The binder covers a face of the SRCR domain of human SCART1 built from two short strands, the acidic turn between them, and neighbouring segments rich in leucine and valine. It is an antibody Fv. Every structure and binding outcome described here is a computational prediction, not a measurement.

Target: LRLREGQSRCDGRVEVSLDGVWGRVLDDAWDLRGAGVVCRQLGCRGAQQAYDAPAPSRGSVQVALSRVRCLGTETRLTQCNVSATLQEPAGTSRDAGVVCS

Starting design: VH: QVQLVQSGSELKKPGASVKVSCKASGYNFTDHAIHWVRQAPGQGLEWMGWILHEYNLPTYADDFKGRFVFSLDTSVSTAYLQISSLKAEDTAVYYCARRDTDLLALDYWGQGTLVTVSS VL: DIVMTQSPLSLPVTPGEPASISCKSSQSIFYSEKNKDMLAWYLQKPGQSPQLLIYWASDRLSGVPDRFSGSGSGTDFTLKISRVEAEDVGVYYCKQGGLTSAFGQGTKLEIK

Predicted complex (target, then binder):
């Protein structure tokens, strides 16, 4: 798990490493429960913001997870209820972004 | 030595279920995904998907969403492929293979398990 | 999804002559994290499991003879065998190593 294109290690666009490959997290209903899991997993404090981040400018970054639904108590983002989409969803998919405390 | 040893061949009737095992040795089992690959008689290799201990859900290729279920038993370093509601077109050799995350490739393969579905 | 297309599908070769197999991906398989293309080549000899030959497009797995070489980038990749030997017969597959995985159709190399 890492954050990209942010001001610090504790904010930015979410990426996860699956099967040795870094990939994007897409979710059109990304919320603070998911952001909280991300922030805790990174050793950052709680989440202040969950936002829609722009897709990376380089189109070679694959989608790793889509439709992430966390209870908020999970210790790792990959333990939430997720869809591991092998295709980019059609239309207006949004990259998950976080701002941690 | 890294080794993947699969269970023996199976002869099944349509509508039955089968569970293929893949026992791994020679490495830390939970550090590497297991990929499953199907090869129907006379056909090429079909990637079915992968499973890794760290992740809550296995990943399935589109054609294998539904009747195909991957699972792990880390206490015996064994991966499983379960196929339910068997059809004649499920007749194939099923391989397990280890994914090396530095190579991003399938570096060790099981010997394959022939599943035959016949009336 | 990324489609891997191989050509030719059947390749009869005289022993001692070179062979060349093409693999094309429908999209770039470049992995910027490693600055390499995520392409692997596998050989399935008759009656055997597939075996890895080449990874990262051009890197030979330890123990693979140096008559095998991989090349290419982006979407176009080639496996070459400089002098085909009888033990090289079988079906060759390319595969991309991303999260969306697919094999090429295979190229059956035969001695004519």
């Amino acid at each position: 798990l890492r954050l990209r294109e942010g001001q610090s290690r504790c904010d930015g666009r979410v990426e996860v490493s699956l099967d040795g490959v870094w990939g994007r997290v897409l979710d059109d209903a990304w919320d603070l429960r998911g952001a909280g899991v991300v922030c805790r997993q990174l050793g950052c404090r709680g989440a202040q913001q969950a936002y829609d981040a722009p897709a990376p400018s380089r189109g070679s970054v694959q989608v790793a997870l889509s439709r992430v639904r966390c209870l908020g108590t999970e210790t790792r983002l990959t333990q939430c209820n997720v869809s591991a989409t092998l295709q980019e969803p059609a239309g207006t998919s949004r990259d998950a972004g976080v701002v941690c405390s | 030595q890294v080794q993947l040893v699969q269970s023996g061949s199976e002869l099944k009737k349509p509508g039955a279920s089968v569970k293929v095992s893949c026992k791994a040795s020679g490495y830390n089992f939970t550090d590497h995904a297991i990929h499953w690959v199907r090869q129907a008689p006379g056909q090429g290799l079909e990637w079915m998907g992968w499973i890794l201990h760290e992740y809550n859900l296995p990943t399935y290729a589109d054609d294998f969403k539904g009747r195909f279920v991957f699972s792990l038993d880390t206490s015996v370093s064994t991966a499983y492929l379960q196929i339910s509601s068997l059809k004649a077109e499920d007749t194939a050799v099923y391989y397990c293979a280890r994914r090396d995350t530095d190579l991003l490739a399938l570096d060790y393969w099981g010997q394959g398990t022939l599943v035959t579905v016949s009336s | 999804d990324i489609v891997m297309t191989q050509s030719p599908l059947s390749l009869p070769v005289t022993p001692g002559e070179p062979a060349s197999i093409s693999c094309k991906s429908s999209q770039s398989i470049f992995y910027s994290e490693k600055n390499k293309d995520m392409l692997a080549w596998y050989l399935q000899k008759p009656g055997q499991s597939p075996q890895l030959l080449i990874y990262w497009a051009s890197d030979r797995l330890s123990g693979v003879p140096d008559r095998f070489s991989g090349s290419g980038s982006g979407t176009d990749f080639t496996l070459k065998i400089s002098r085909v030997e009888a033990e090289d017969v079988g079906v060759y597959y390319c595969k991309q190593g991303g999260l969306t995985s697919a094999f090429g159709q295979g190229t059956k190399l035969e001695i004519k």

Binder residues carry H: or L: for the heavy or light chain, and target residues have no prefix. Numbering is sequential along each chain and follows no antibody scheme.

In the starting model, Asp19 on the turn meets H:His35 and H:Arg99, while H:Trp50, H:Tyr55 and L:Leu99 surround Leu18. CDR-H3 lies over Gly20 and Val21, CDR-L1 reaches Val21, Trp22 and Arg2, and both chains touch Leu86. Each mutant is made from, and compared with, the best design so far, which we call the working design.

## H:N56D + L:E33L + L:G98A

The H:N56D + L:E33L + L:G98A mutant shows greatly reduced predicted binding. It cannot be placed reliably on the target, so we have only the old contacts to go on. L:Glu33 forms a salt bridge with Arg2 and rests against Trp22, whereas H:Asn56 and L:Gly98 merely graze the surface. Leucine cannot keep that charge pair, a plausible cost, though the other replacements may contribute.

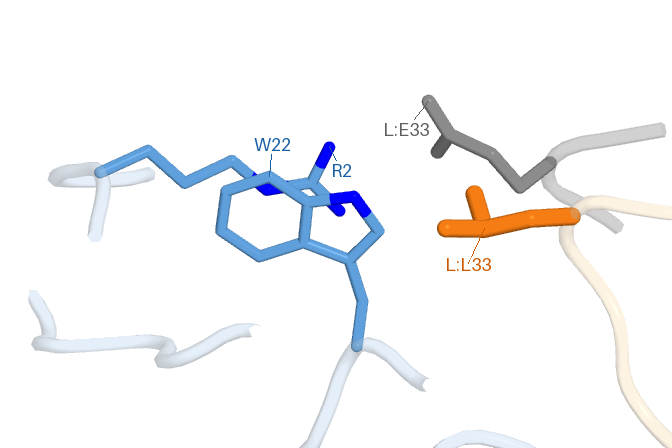
L:E33L beside Arg2 and Trp22, with the old side chain in gray, the new one in orange and target residues in blue. Each close-up shows one of several predicted models, with close polar atoms joined by dashes; the text follows the consensus of the predictions, so the two can differ.

## H:L57F + H:R99Y

If H:L57F + H:R99Y is applied, binding is predicted to fall steeply. No trustworthy complex emerges. H:Arg99 normally pairs with the charge of Asp19 and hydrogen-bonds to its backbone, and neutral tyrosine cannot supply the salt bridge. That is the likelier culprit, although a bulkier residue at H:57, near Val82, could also interfere.

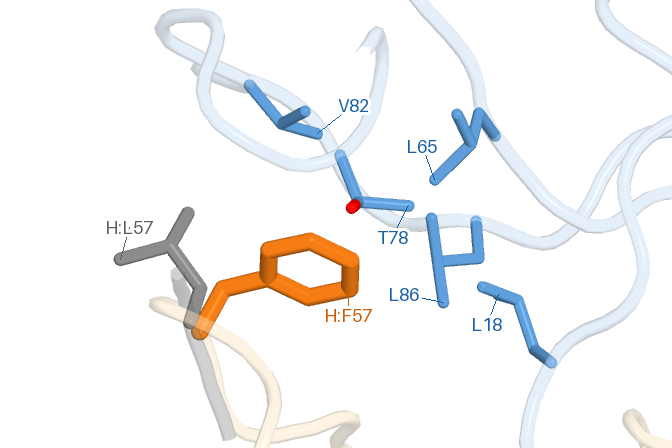
H:L57F with Leu18, Leu65, Thr78, Val82 and Leu86.

## H:L104G + L:E33S + L:G98L + L:L99Y

After H:L104G + L:E33S + L:G98L + L:L99Y, the computed affinity is far lower. The binding geometry is uncertain. Glycine removes the H:Leu104 side chain that covers Gly20 and Val21, and serine gives up the charge facing Arg2. Meanwhile two adjacent CDR-L3 residues grow where L:Leu99 fits against Leu18, Val21 and Ala64. Lost contacts and crowding are both possible.

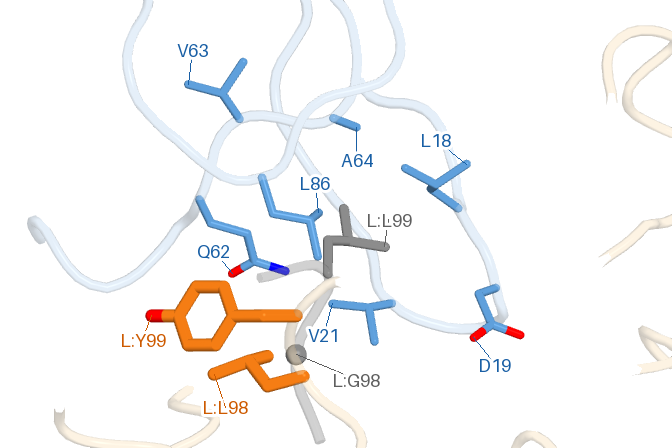
L:L99Y and L:G98L near Leu18, Val21, Gln62 and Ala64.

## H:Y55W + H:T101Y

Assuming the binder acquires H:Y55W + H:T101Y, the complex is expected to be more stable. Tryptophan keeps the tyrosine's hydrogen bond to the Ser17 backbone and its contacts with Leu18 and Thr78, and also reaches Val16, Leu65, Leu77 and Val82. Indole seems well suited to this hydrophobic patch, being a broader ring system that still carries a donor. H:Tyr101 extends the threonine's Gly20 contact to Asp19, so it may share the credit. Both replacements enter the working design.

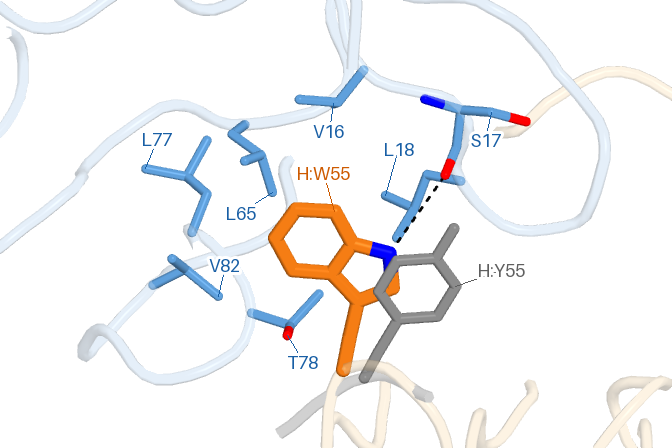
H:Y55W among Val16, Ser17, Leu18, Leu65, Leu77, Thr78 and Val82.

## H:L52G + L:Y31K + L:E33G + L:G98F

The H:L52G + L:Y31K + L:E33G + L:G98F mutant shows much weaker modelled binding. Its placement is unresolved, but the side chains removed have clear roles: H:Leu52 lies against Leu18 and Asp19, L:Tyr31 covers Val21 and bonds to the Trp22 backbone, and L:Glu33 pairs with Arg2. CDR-L1 also becomes more positive near that arginine, which may compound the losses.

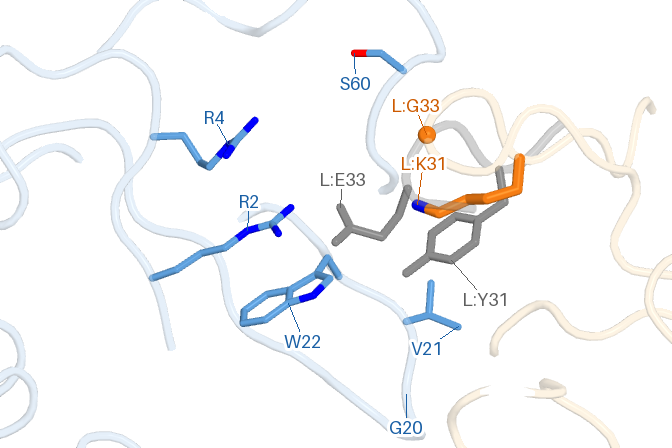
L:Y31K and L:E33G near Arg2, Arg4, Val21 and Trp22.

## H:W55Y + L:Y31S

If we apply H:W55Y + L:Y31S, predicted binding goes down sharply. Tyrosine at H:55 retains the Ser17 bond, but its packing shrinks back to Leu18 and Thr78. L:Ser31 makes no lasting contact, losing both Val21 and the Trp22 backbone. Serine has a hydroxyl too, but presumably cannot deliver it without the ring's reach. Either loss, or both, could account for the drop.

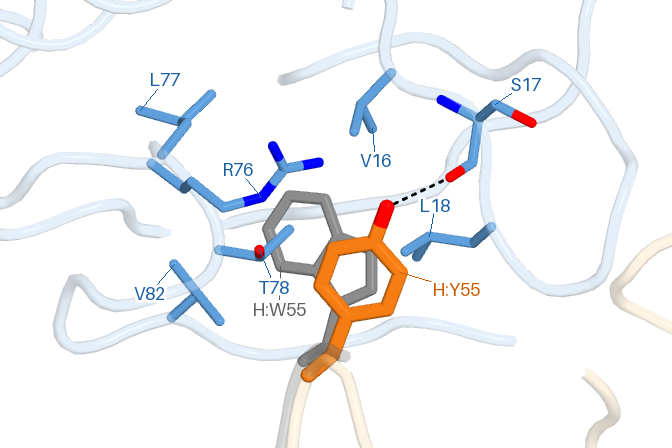
H:W55Y with Val16, Ser17, Leu18, Leu77, Thr78 and Val82.

## H:A33K + H:W55V + H:Y101N + L:G98H

After H:A33K + H:W55V + H:Y101N + L:G98H, the expected affinity is much lower. The model offers no dependable arrangement. Valine is probably too short to span the tryptophan's patch and has no side-chain donor for Ser17, while asparagine removes the ring over Asp19 and Gly20. Lysine and histidine add bulk close to Asp19 and Gln62, respectively.

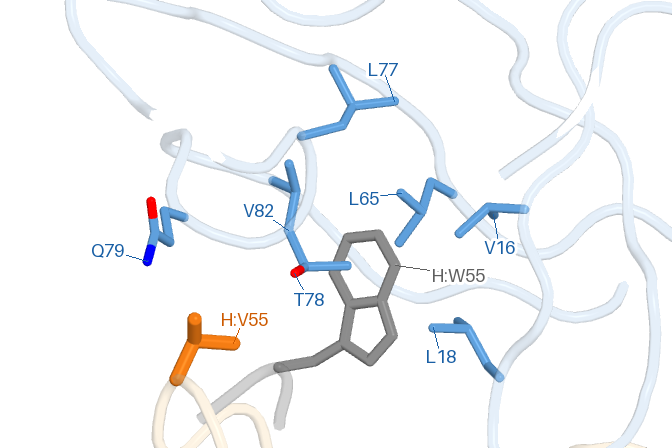
H:W55V with Val16, Leu18, Leu65, Leu77 and Val82.

## H:P58E + H:T59E + L:T100Y

Should the binder acquire H:P58E + H:T59E + L:T100Y, the complex is predicted to gain stability. L:Thr100 leans only on Leu86 in the working design. Tyrosine keeps that contact, adds Gln62 and Gln87, and hydrogen-bonds to the Val63 backbone. Bridging these two loops is an attractive explanation, though no mutant isolates it. H:59 shifts from Leu86 to Ala84, and H:58 has no stable contact before or after. All three replacements are carried forward.

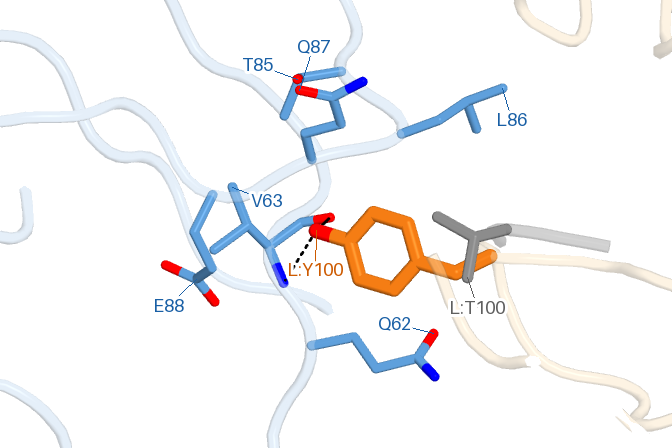
L:T100Y with Gln62, Val63, Leu86 and Gln87.

## H:E54A + H:R99K + H:L104Y + L:Y100R

The H:E54A + H:R99K + H:L104Y + L:Y100R mutant shows a large loss of predicted binding. Its orientation on the target is unreliable. Arginine replaces the ring that bridges the loops, tyrosine may crowd Gly20 and Val21, and alanine trims the side chain touching Thr78. Lysine preserves the positive charge that faces Asp19, so we should not assume all four replacements are harmful.

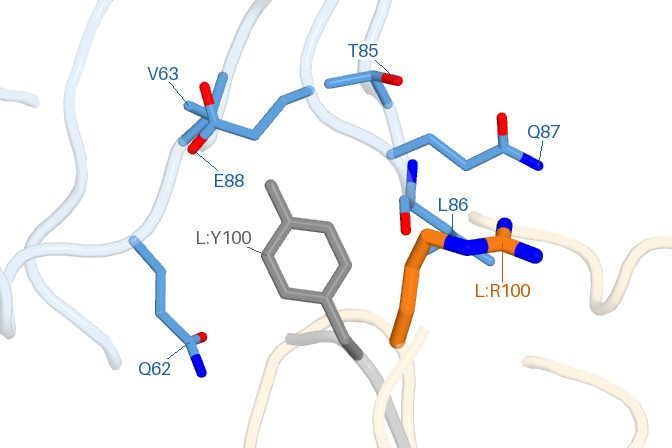
L:Y100R laid onto the earlier design's pose, with Gln62, Val63, Leu86 and Gln87.

## H:H35N + L:Y31I + L:G97I + L:L99G

If H:H35N + L:Y31I + L:G97I + L:L99G is introduced, binding is expected to drop heavily. There is no convincing complex to inspect. Three replacements converge on Val21: the L:Leu99 side chain disappears, L:Tyr31 loses its ring and its hydroxyl for Trp22, and L:Gly97 becomes bulky. That probably disrupts the fit, and the H:His35 bond to Asp19 may go as well.

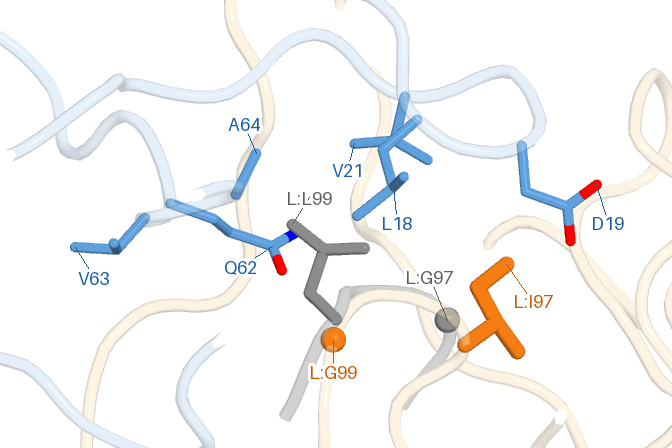
L:L99G and L:G97I near Leu18, Val21, Gln62 and Ala64.

## H:W55F + H:R99A + L:L99F + L:Y100D

After H:W55F + H:R99A + L:L99F + L:Y100D, the modelled affinity is far lower. The new contacts cannot be read with confidence. Alanine cannot pair with Asp19, phenylalanine at H:55 lacks a donor for Ser17, and aspartate is a short, charged substitute for the ring between Gln62 and Leu86. Any effect of L:Phe99 is hidden among these losses.

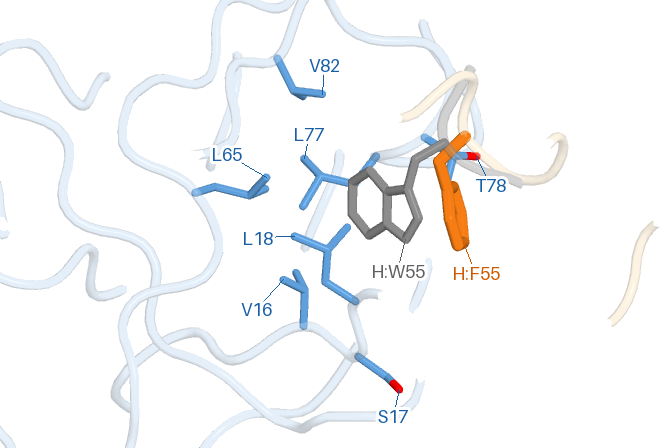
H:W55F laid onto the earlier design's pose, with Val16, Ser17, Leu18, Leu65 and Leu77.

## H:L52V + L:L99F

Assuming the binder takes on H:L52V + L:L99F, the predicted complex is about as stable as before. H:Val52 still touches Leu18 and Asp19. L:Phe99 keeps the leucine's contacts, including its backbone hydrogen bond to Gln62, and adds Gly23 and Val63. Both sites appear to accept another hydrophobic residue, but the extra contacts bring no evident net gain, and the working design stays as it is.

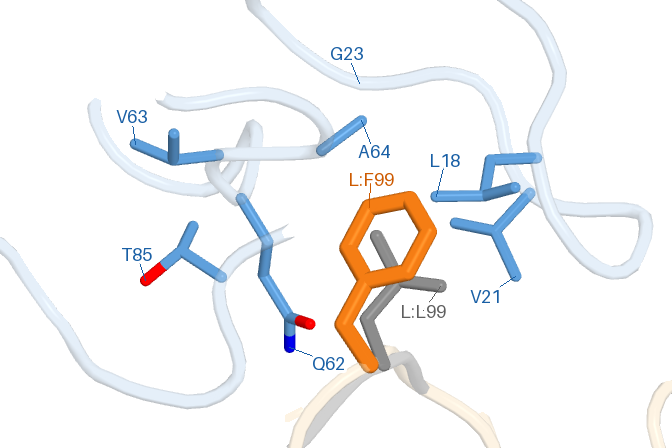
L:L99F with Leu18, Val21, Gly23, Gln62, Val63 and Ala64.

## H:H35V + H:L52I

The H:H35V + H:L52I mutant shows essentially unchanged predicted binding. Valine loses the histidine's hydrogen bond to Asp19, and H:Ile52 keeps Asp19 but leaves Leu18. Some neighbouring packing also goes, while H:Ala33 now touches Asp19 and bonds to it through its own backbone. That may compensate, suggesting Asp19 can exchange one polar partner for another. Neither replacement is kept.

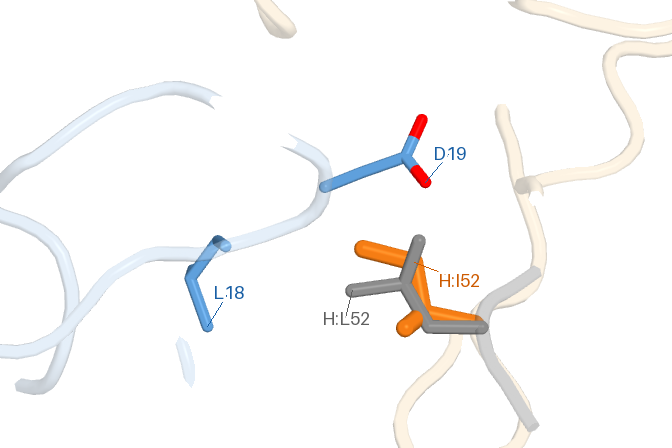
H:L52I beside Leu18 and Asp19.

## H:L57G + L:Y31L

If the binder receives H:L57G + L:Y31L, computed binding falls a long way. H:Leu57 sits on Val82 and Ala84, whereas glycine only brushes Ala84. L:Leu31 holds neither Val21 nor Trp22, so hydrophobicity alone seems a poor substitute for tyrosine. Contacts also shift elsewhere, with Asp19 trading its H:His35 bond for one to H:Ala33. The costs of the two replacements cannot be separated.

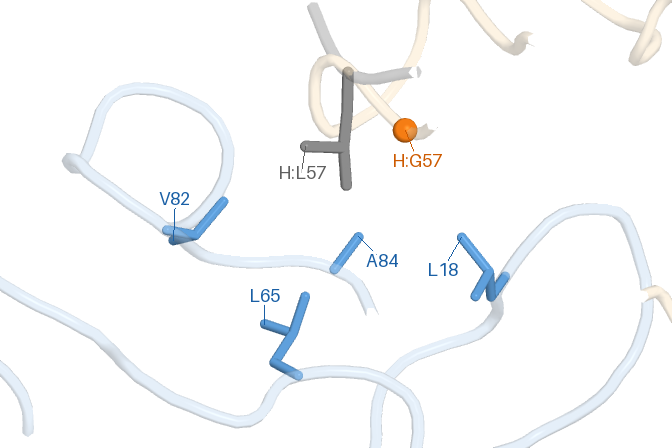
H:L57G with Leu18, Leu65, Val82 and Ala84.

## H:E54Y + H:R99K + H:L104I + H:D107L

After H:E54Y + H:R99K + H:L104I + H:D107L, the predicted affinity is higher. H:Lys99 reproduces the arginine's salt bridge and its bond to the Asp19 backbone. H:Ile104 still covers Gly20 and Val21, H:Tyr54 meets Thr78 as the glutamate does, and H:107 remains without a steady partner. Elsewhere H:Ala33 engages Asp19 and H:Leu57 gains Ser83, while H:Leu52 loses its packing and H:Trp55 loses Val82. These contacts do not clearly explain the gain. All four replacements are kept.

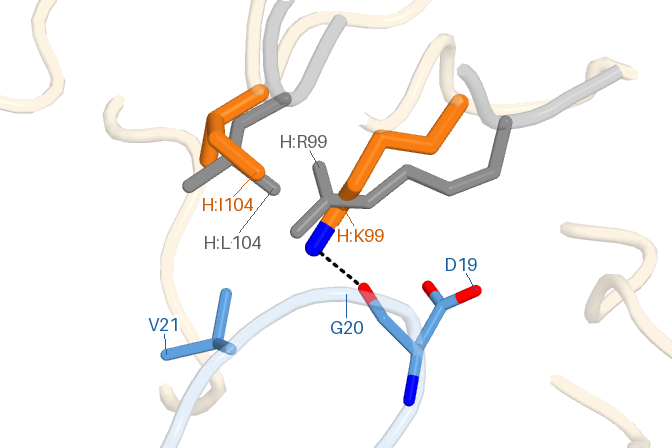
H:R99K and H:L104I with Asp19, Gly20 and Val21.

## What this surface wants

The best design overall combines H:Y55W + H:T101Y, H:P58E + H:T59E + L:T100Y, and H:E54Y + H:R99K + H:L104I + H:D107L. It is predicted to bind far better than the start, and its interface is modelled with confidence.

Final design: VH: QVQLVQSGSELKKPGASVKVSCKASGYNFTDHAIHWVRQAPGQGLEWMGWILHYWNLEEYADDFKGRFVFSLDTSVSTAYLQISSLKAEDTAVYYCARKDYDLIALLYWGQGTLVTVSS VL: DIVMTQSPLSLPVTPGEPASISCKSSQSIFYSEKNKDMLAWYLQKPGQSPQLLIYWASDRLSGVPDRFSGSGSGTDFTLKISRVEAEDVGVYYCKQGGLYSAFGQGTKLEIK

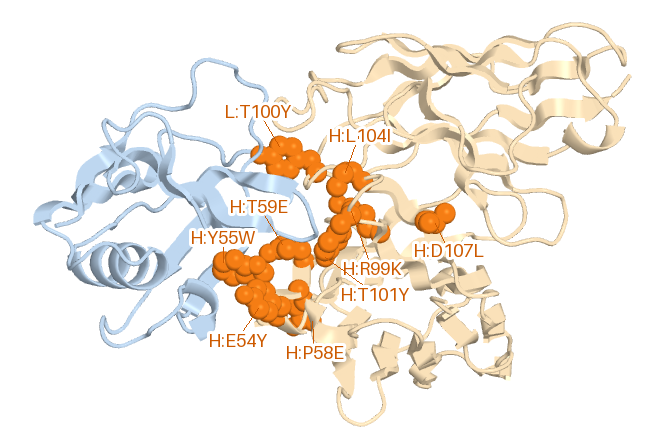
The whole final complex, with the target in pale blue, the binder in pale orange and side chains that differ from the start as orange spheres.

The predictions favor a positive charge at H:99, lysine or arginine, against Asp19, supported by hydrogen bonds from H:His35, H:Tyr101 and the H:Ala33 backbone. Around that centre they favor aromatics that both pack and bond to the target's backbone: tryptophan at H:55 for Ser17 and the patch around Leu18, tyrosine at L:31 for Val21 and Trp22, and tyrosine at L:100 between Val63 and Leu86.

The favored designs fill the remaining space with hydrophobic residues, namely leucine or isoleucine at H:104, leucine or phenylalanine at L:99 and leucine at H:57, and they keep L:Glu33 opposite Arg2. H:35 and H:52 appear to allow some variation.

The models disfavor combinations that remove either salt bridge, shrink those aromatics, cut contacting leucines to glycine, or enlarge L:Gly97 or L:Gly98. Because every mutant carries several replacements, each of these preferences remains an inference from the pattern as a whole.